# Mutating a minibinder against a VOC family protein

The target is a VOC family protein from Actinomycetota.

Target sequence: MSHTHSTGQRTKSTAALSMVNIDSADPARLARFYAAAFGWEVTYSDENYGMVEGDGIKIGFGKIEGFRPAQWPDEAGTKRFHLDLQVDDLDEAAESLCAIGASQPEFQPGAGRWRVLLDPDGQPFCLSPRPEATS

Starting minibinder: ETLRERFRRLAEEALEEFAEELEDDDLRLEFVYYEFSNGAEAGAARLYDRDGRLLARFYYTEDEPLRIRIR

Predicted structure:
Amino acid sequence: MSHTHSTGQRTKSTAALSMVNIDSADPARLARFYAAAFGWEVTYSDENYGMVEGDGIKIGFGKIEGFRPAQWPDEAGTKRFHLDLQVDDLDEAAESLCAIGASQPEFQPGAGRWRVLLDPDGQPFCLSPRPEATS
Amino acid sequence: ETLRERFRRLAEEALEEFAEELEDDDLRLEFVYYEFSNGAEAGAARLYDRDGRLLARFYYTEDEPLRIRIR
Repeated sequence: MSHTHSTGQRTKSTAALSMVNIDSADPARLARFYAAAFGWEVTYSDENYGMVEGDGIKIGFGKIEGFRPAQWPDEAGTKRFHLDLQVDDLDEAAESLCAIGASQPEFQPGAGRWRVLLDPDGQPFCLSPRPEATS
Repeated sequence: ETLRERFRRLAEEALEEFAEELEDDDLRLEFVYYEFSNGAEAGAARLYDRDGRLLARFYYTEDEPLRIRIR
């Protein structure tokens, strides 16, 4: 396919997402957790900051003194943002992630369609089946 | 001592504590081991009673002590 002359108009983006930053009580540990979860590399790690990179995405973790995770259940909306992860099987992914430091809370509003876990800092994130996933 | 050997030993010690507290000698563990693409290893175990009811889950990595989650 050649694009030496554009034959169709596409909406151009004004900005490119560079990195997501996530507050953490223990950035090095959180970076190791997500690197394992995604199969990514830890590209920086010290006491105050961690970074993982893969699939053209960067996620940084910055230490917050007195860190407090969002509540779950989150009736007050304190979560604000969260990660959504695609997995092949909800139960296997949840167990393997818990084995490396996640936990599964009792409150599960997804009714089996998706799963909430807490990361090692207690922050909630979601697992969803891949659209074409089979176990 | 490998991660799997250490995990099994710690998990069996914890099982003995459960068996004593519950007065049940028919508890059993099922082990599952994970290898992540970045080289990390982890173990999980499921503790069942004689009726097959899940009582607890155990989790282990080389970087943290054994974790036990009731039910």

Every structure and binding outcome described here is computed, not measured.

## Strands and loops facing the target's helices

Is predicted binding preserved, improved or reduced when the binder has alanine in place of Asn38 and phenylalanine in place of Tyr60?

Result: Greatly reduced, with no reliable bound structure. The binder's loop residue Asn38 rests against the target's Ala36, while its Tyr60, on strand 3, only grazes the target's Ala99. Both mutations remove polar groups, and either could be responsible. The starting design stays.

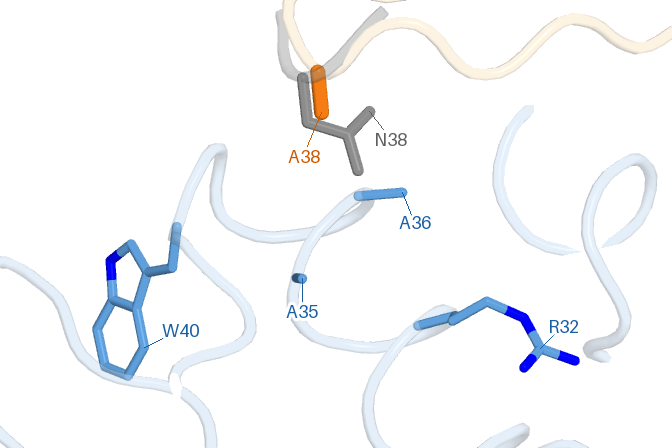
Alanine in place of Asn38 near the target's Ala35 and Ala36, with the old side chain gray, the new one orange and target residues blue. Throughout, dashed lines are the polar contacts of just the one model drawn; the description keeps to bonds found in a majority of the models.

Are valine in place of Ala42 and arginine in place of Glu64 tolerated without loss of predicted affinity?

Result: No, much is lost, and the docking becomes uncertain. The binder's Ala42, on strand 2, lies against the target's Ala99, where valine may be too bulky. Its loop residue Glu64 forms a salt bridge with the target's Arg29, which another arginine would probably repel.

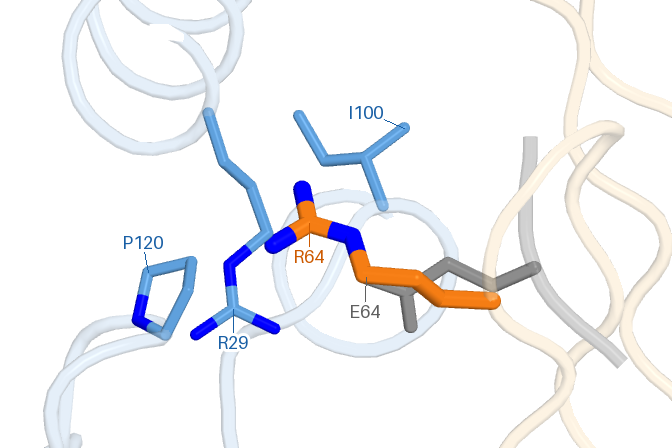
Arginine in place of Glu64, with the target's Arg29 and Ile100.

How would predicted binding shift if the binder took on phenylalanine in place of both Tyr33 and Tyr59?

Result: It would likely weaken sharply, with no dependable placement on the target. The binder's Tyr33, on strand 1, has no lasting target contact, whereas its Tyr59, on strand 3, covers the target's Cys98 and Ala99. Only hydroxyl groups are removed, and these contacts do not explain so large a loss.

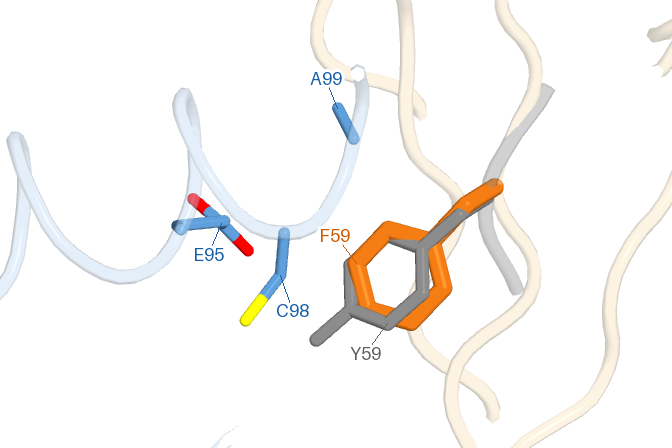
Phenylalanine in place of Tyr59, with the target's Glu95, Cys98 and Ala99.

With glutamine in place of Arg57 and aspartate in place of Glu64, does predicted binding go down?

Result: Yes, steeply, and no convincing complex emerges. The binder's Arg57, on strand 3, pairs with the target's Glu95, and its Glu64 with the target's Arg29. Glutamine gives up a charge, while aspartate keeps one on a shorter arm. This mutant alone cannot separate the effects.

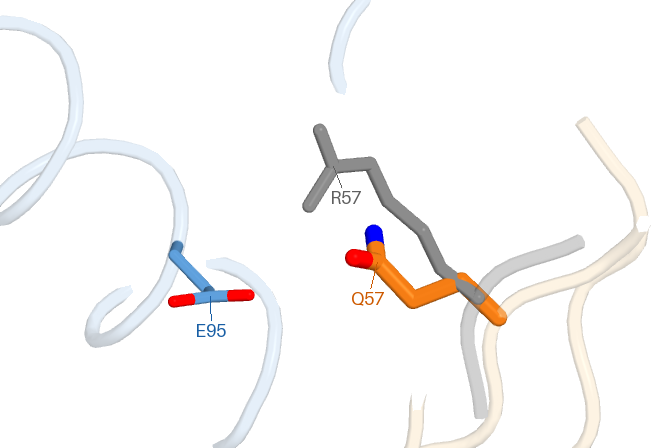
Glutamine in place of Arg57, with the target's Glu95.

## Around the target's Glu95

Is binding predicted to be better with glycine in place of Ala40 and tyrosine in place of Arg46, or not?

Result: Not better but far worse, with the binder's position unresolved. On its strand 2, Ala40 just brushes the target's Ala36, and Arg46 forms a salt bridge with the target's Glu95. Tyrosine cannot supply that charge, and glycine may loosen the strand.

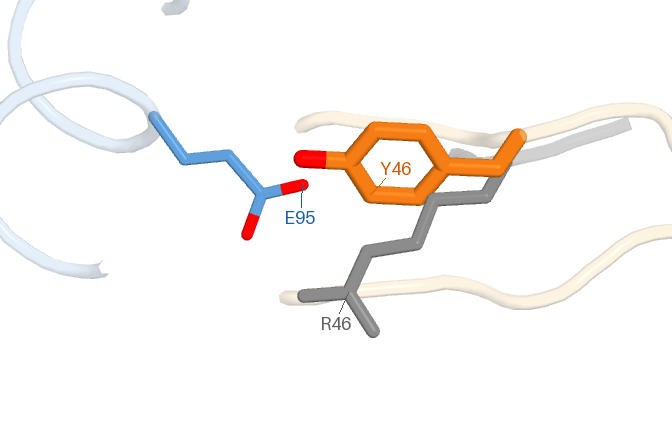
Tyrosine in place of Arg46, with the target's Glu95.

Would the binder be expected to bind better or worse with alanine in place of Val32 and arginine in place of Tyr34?

Result: Much worse, apparently, with no trustworthy docking. On the binder's strand 1, Val32 hardly reaches the target's Glu95, but Tyr34 hydrogen-bonds to it and lies against both it and Ser96. Arginine's attractive charge may be a poor substitute for that flat ring, though the alanine could also contribute. The starting design remains the best design so far.

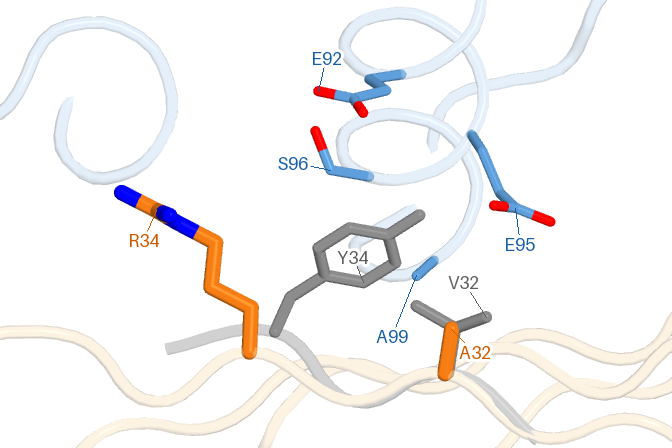
Arginine in place of Tyr34 and alanine in place of Val32, with the target's Glu92, Glu95 and Ser96.

Is predicted binding preserved, improved or reduced with arginine in place of the binder's Val32 and aspartate in place of its Glu64?

Result: Improved, and this mutant becomes the best design so far. Where valine offers almost no contact, arginine reaches the target's Glu92 and forms a salt bridge. Asp64 keeps the bridge to the target's Arg29, hinting that glutamine at 57 was the larger problem earlier.

Neighbors adjust too. The binder's Tyr59 gains a hydrogen bond to the target's Glu95, while its Tyr34 and Arg46 lose their polar bonds to that residue. Its Tyr34 now touches the target's Ala99, and its Asp63 meets the target's Arg32. The new salt bridge is a plausible source of the gain, but the mutations are not tested separately on this design.

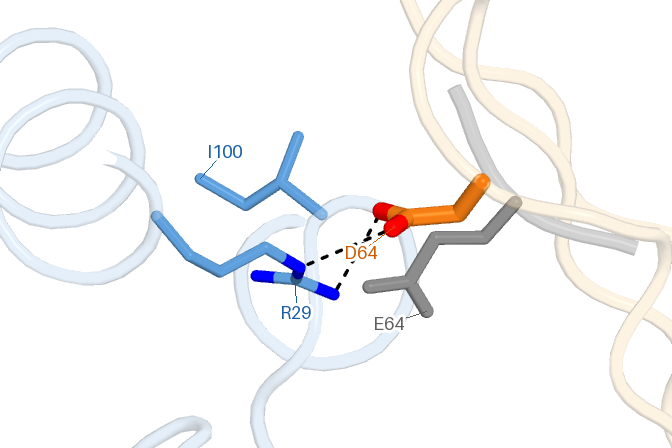
Aspartate in place of Glu64, with the target's Arg29 and Ile100.

## The binder's fourth strand and the loop before it

Are valine in place of Arg67 and histidine in place of Arg69 tolerated without loss of predicted affinity?

Result: No, the loss is large and the bound arrangement unclear. On the binder's strand 4, Arg67 hydrogen-bonds to the target's backbone at Cys98 and Ala99, near the end of a helix, and Arg69 to the backbone at Gln104. Valine's side chain cannot donate such bonds, and histidine has less reach.

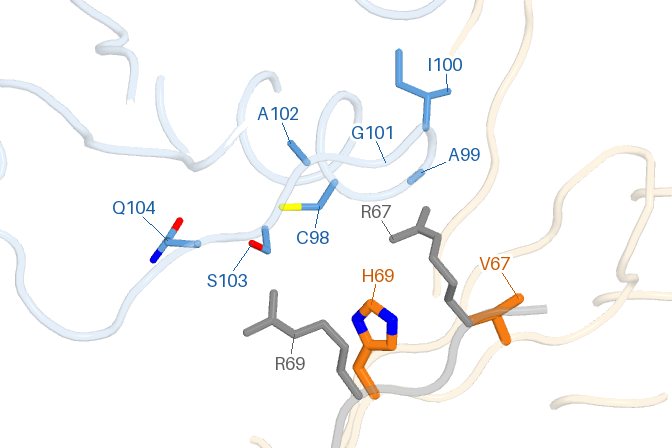
Valine in place of Arg67 and histidine in place of Arg69, with the target's Cys98 through Gln104.

How would predicted binding shift with glycine in place of Tyr59 and lysine in place of Arg69?

Result: It would likely weaken greatly, leaving no credible complex. Glycine removes the binder's ring from the target's Glu95, Cys98 and Ala99, along with its hydrogen bond to Glu95. Lysine keeps a positive charge near the target's Gln104, so the glycine is the likelier, though unproven, cause.

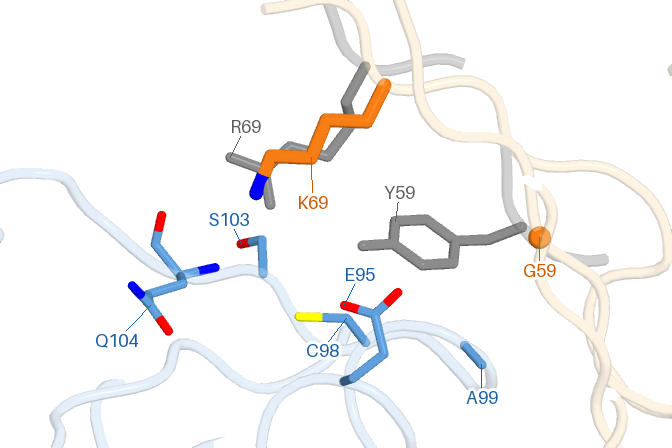
Glycine in place of Tyr59 and lysine in place of Arg69, with the target's Glu95, Cys98, Ala99 and Gln104.

With only tyrosine in place of Arg67, does predicted binding go down?

Result: Yes, a long way, and the binder finds no reliable placement. This single mutation shows that position 67 matters in itself. Backbone carbonyls at the end of a helix welcome a positive hydrogen-bond donor, which may explain why neither tyrosine nor the earlier valine replaces arginine beside the target's Cys98 and Ala99.

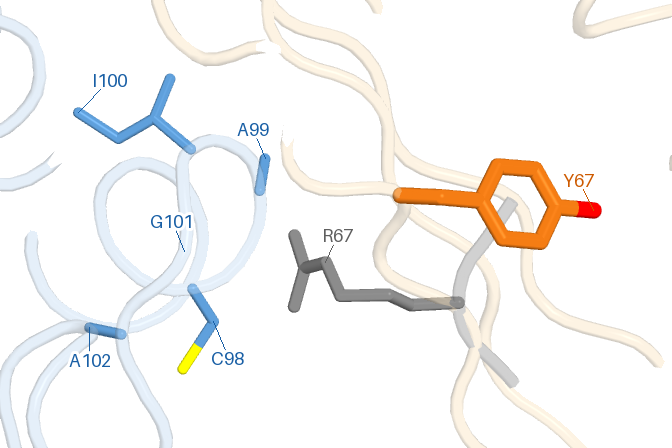
Tyrosine in place of Arg67, with the target's Cys98, Ala99 and Gly101.

Is binding predicted to be better with tryptophan in place of Asp63 and glutamate in place of Asp64, or not?

Result: Better, yes, and both mutations enter the best design so far. In the binder's loop, Asp63 has a salt bridge with the target's Arg32. Tryptophan gives that up but lies against the same arginine and extends to the target's Ile100. The restored Glu64 still pairs with the target's Arg29, and the binder's Arg67 gains contact with the target's Gly101. Covering more nonpolar surface may outweigh the lost charge pair, although glutamate could share the credit.

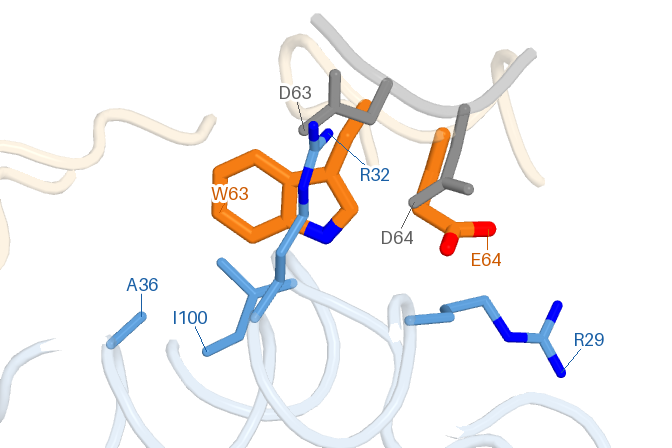
Tryptophan in place of Asp63 and glutamate in place of Asp64, with the target's Arg29, Arg32 and Ile100.

## Across the face of the binder's sheet

Would the binder be expected to bind better or worse with methionine in place of both Phe36 and Arg46?

Result: Far worse, apparently. On the binder's strand 1, Met36 touches the target's Ala36, Ser96 and Ile100, just as phenylalanine does. Met46, like the arginine in this design, only skims the target's Glu95.

The changes lie elsewhere. The binder's Ser37 gains hydrogen bonds to the target's backbone at Ala36 and Ala37, and its Asn38 meets the target's Ala35. However, its Arg32, Ala42 and Ala44 lose contact with the target's Glu92, Ala99 and Glu95, respectively. The sheet seems to shift, perhaps for want of a rigid ring at 36.

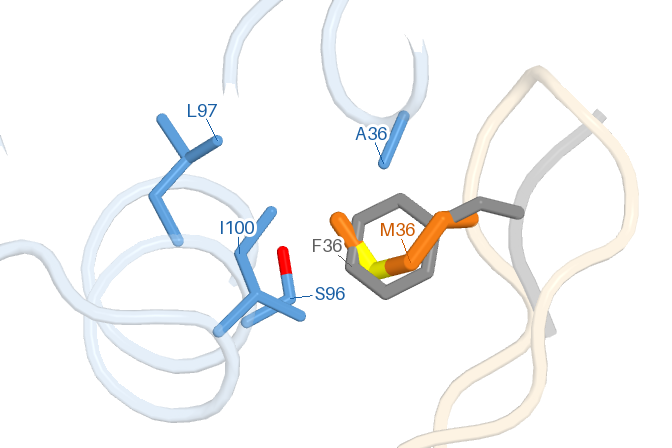
Methionine in place of Phe36, with the target's Ala36, Ser96 and Ile100.

Is predicted binding preserved, improved or reduced with only glutamine in place of Arg46?

Result: Reduced. The binder's Gln46 hydrogen-bonds to the target's Glu95, which the arginine here scarcely reaches, so direct contacts do not explain the loss. Positive charge may help near this acidic patch even at a distance, consistent with the tyrosine and methionine mutants. Arg46 stays.

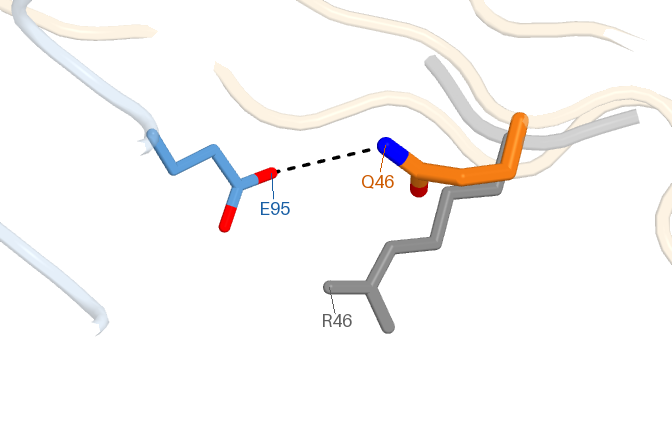
Glutamine in place of Arg46, with the target's Glu95.

Is leucine in place of Tyr59 tolerated without loss of predicted affinity?

Result: No, affinity is expected to fall. Leucine still covers the target's Cys98 and Ala99 but misses Glu95. The binder's Tyr34 regains its hydrogen bond to the target's Glu95 while leaving Ala99, its Arg32 loses the target's Glu92, and its Arg67 leaves the target's Gly101. Given the phenylalanine and glycine mutants, the site may prefer both a ring and a polar tip.

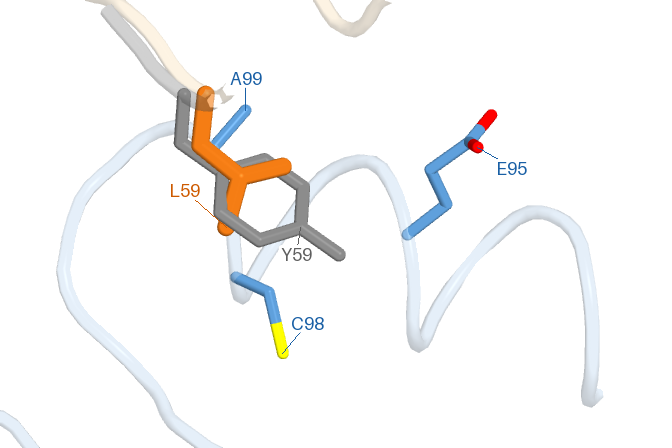
Leucine in place of Tyr59, with the target's Glu95, Cys98 and Ala99.

How would predicted binding shift with tyrosine in place of Arg57 and methionine in place of Arg69?

Result: It would likely weaken a great deal. The binder's Arg57 has a salt bridge with the target's Glu95, while its Arg69 here only brushes the target's Ser103 and Gln104. Neither replacement keeps a stable target contact. The lost bridge is the stronger suspect, echoing the glutamine mutant at 57.

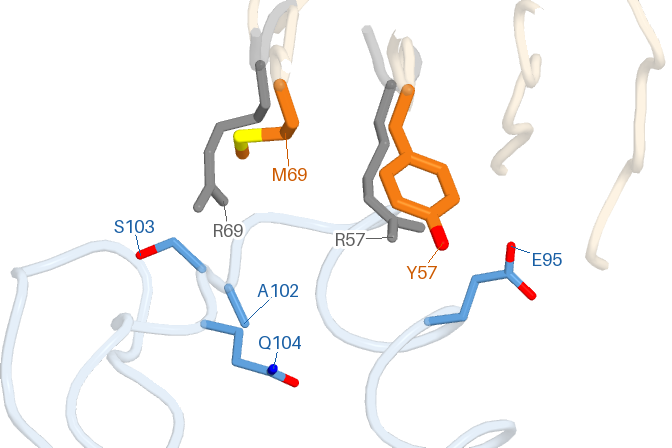
Tyrosine in place of Arg57 and methionine in place of Arg69, with the target's Glu95, Ser103 and Gln104.

With histidine in place of Phe36 and methionine in place of Tyr59, does predicted binding go down?

Result: Yes, drastically, and no dependable complex forms. Histidine brings polarity to the largely nonpolar patch of the target's Ala36, Ser96 and Ile100. Methionine removes the ring and hydroxyl facing the target's Glu95, Cys98 and Ala99. Either could hurt, and the best design so far is unchanged.

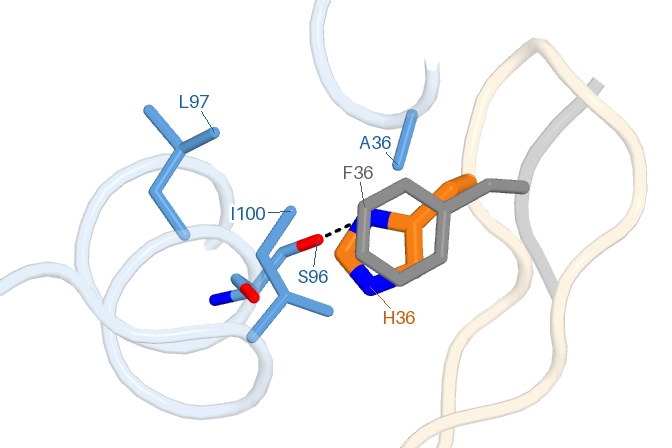
Histidine in place of Phe36, with the target's Ala36, Ser96 and Ile100.

## Beside the target's Ile100

Is binding predicted to be better with serine in place of Thr61, or not?

Result: Better, yes, making this the best design so far. On the binder's strand 3, serine keeps threonine's contact with the target's Ile100 while shedding a methyl group. The binder's Glu64 now settles against the target's Ile100 and Gly101, and its Tyr34 trades contact with the target's Ala99 for a hydrogen bond to Glu95. The smaller side chain may allow a closer fit, enough to offset losing the bridge between the binder's Arg32 and the target's Glu92.

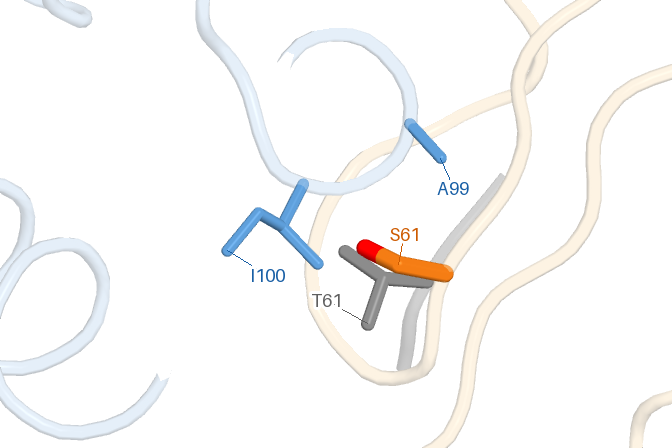
Serine in place of Thr61, with the target's Ala99 and Ile100.

Would the binder be expected to bind better or worse with valine in place of Ser61 and aspartate in place of Arg69?

Result: Much worse, apparently. Valine still touches the target's Ile100, but the binder's Glu64 leaves the target's Ile100 and Gly101, and its Tyr34 swaps the Glu95 hydrogen bond back for contact with Ala99. This reversal suggests that a branched side chain crowds position 61. Asp69 also loses arginine's hydrogen bond to the target's Gln104 backbone, so both mutations may contribute.

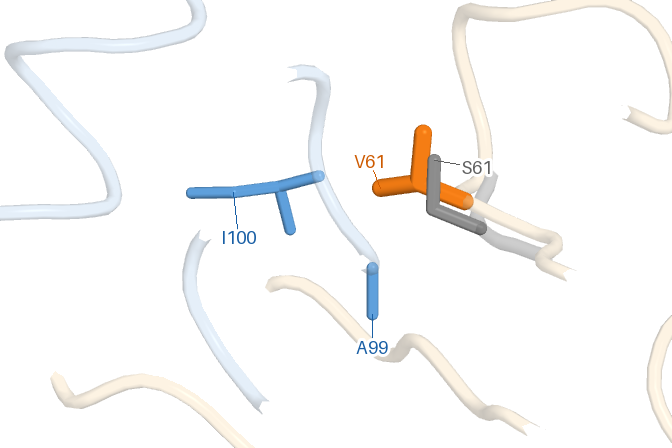
Valine in place of Ser61, with the target's Ala99 and Ile100.

## What this target wants from a binder

The best design overall carries arginine in place of Val32, serine in place of Thr61 and tryptophan in place of Asp63. It is predicted to bind far better than the starting design, with a confidently modelled interface.

Final minibinder: ETLRERFRRLAEEALEEFAEELEDDDLRLEFRYYEFSNGAEAGAARLYDRDGRLLARFYYSEWEPLRIRIR

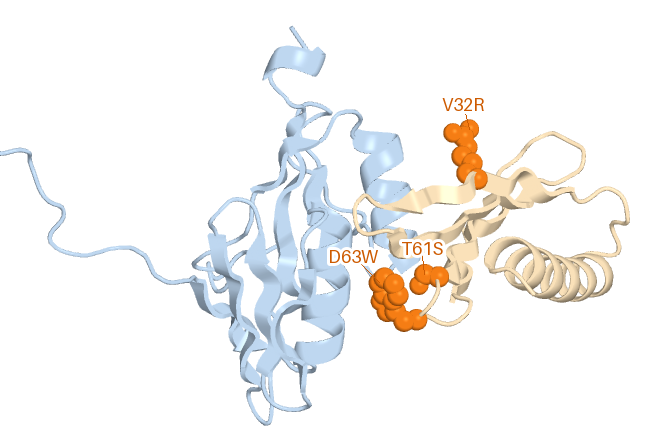
The final complex, with the target pale blue, the binder pale orange and side chains that differ from the start as orange spheres.

The predictions favor aromatic binder residues over the target's helices: Tyr34 on Glu95 and Ser96, Phe36 on Ala36, Ser96 and Ile100, Tyr59 on Cys98 and Ala99, and Trp63 on Arg32, Ala36 and Ile100. Among them sit small residues, with the binder's Ala42, Ala44 and Ser61 against the target's Ala99, Glu95 and Ile100, respectively.

Around this core, they favor an acidic residue at binder position 64 for the target's Arg29, and Arg46 for the target's Glu95. The binder's Arg67 suits the target's backbone at Cys98 and Ala99, and its Arg69 the backbone at Gln104. Its Arg32 and Arg57 also appear in the favored designs, although their salt bridges are absent from the final model.

The predictions most directly discourage neutralizing binder position 46, replacing Arg67 or Tyr59, and adding a branch at 61. From paired mutations only, they also argue against losing the rings at 34 and 36, enlarging Ala42, removing the arginines at 57 and 69, or reversing the charge at 64.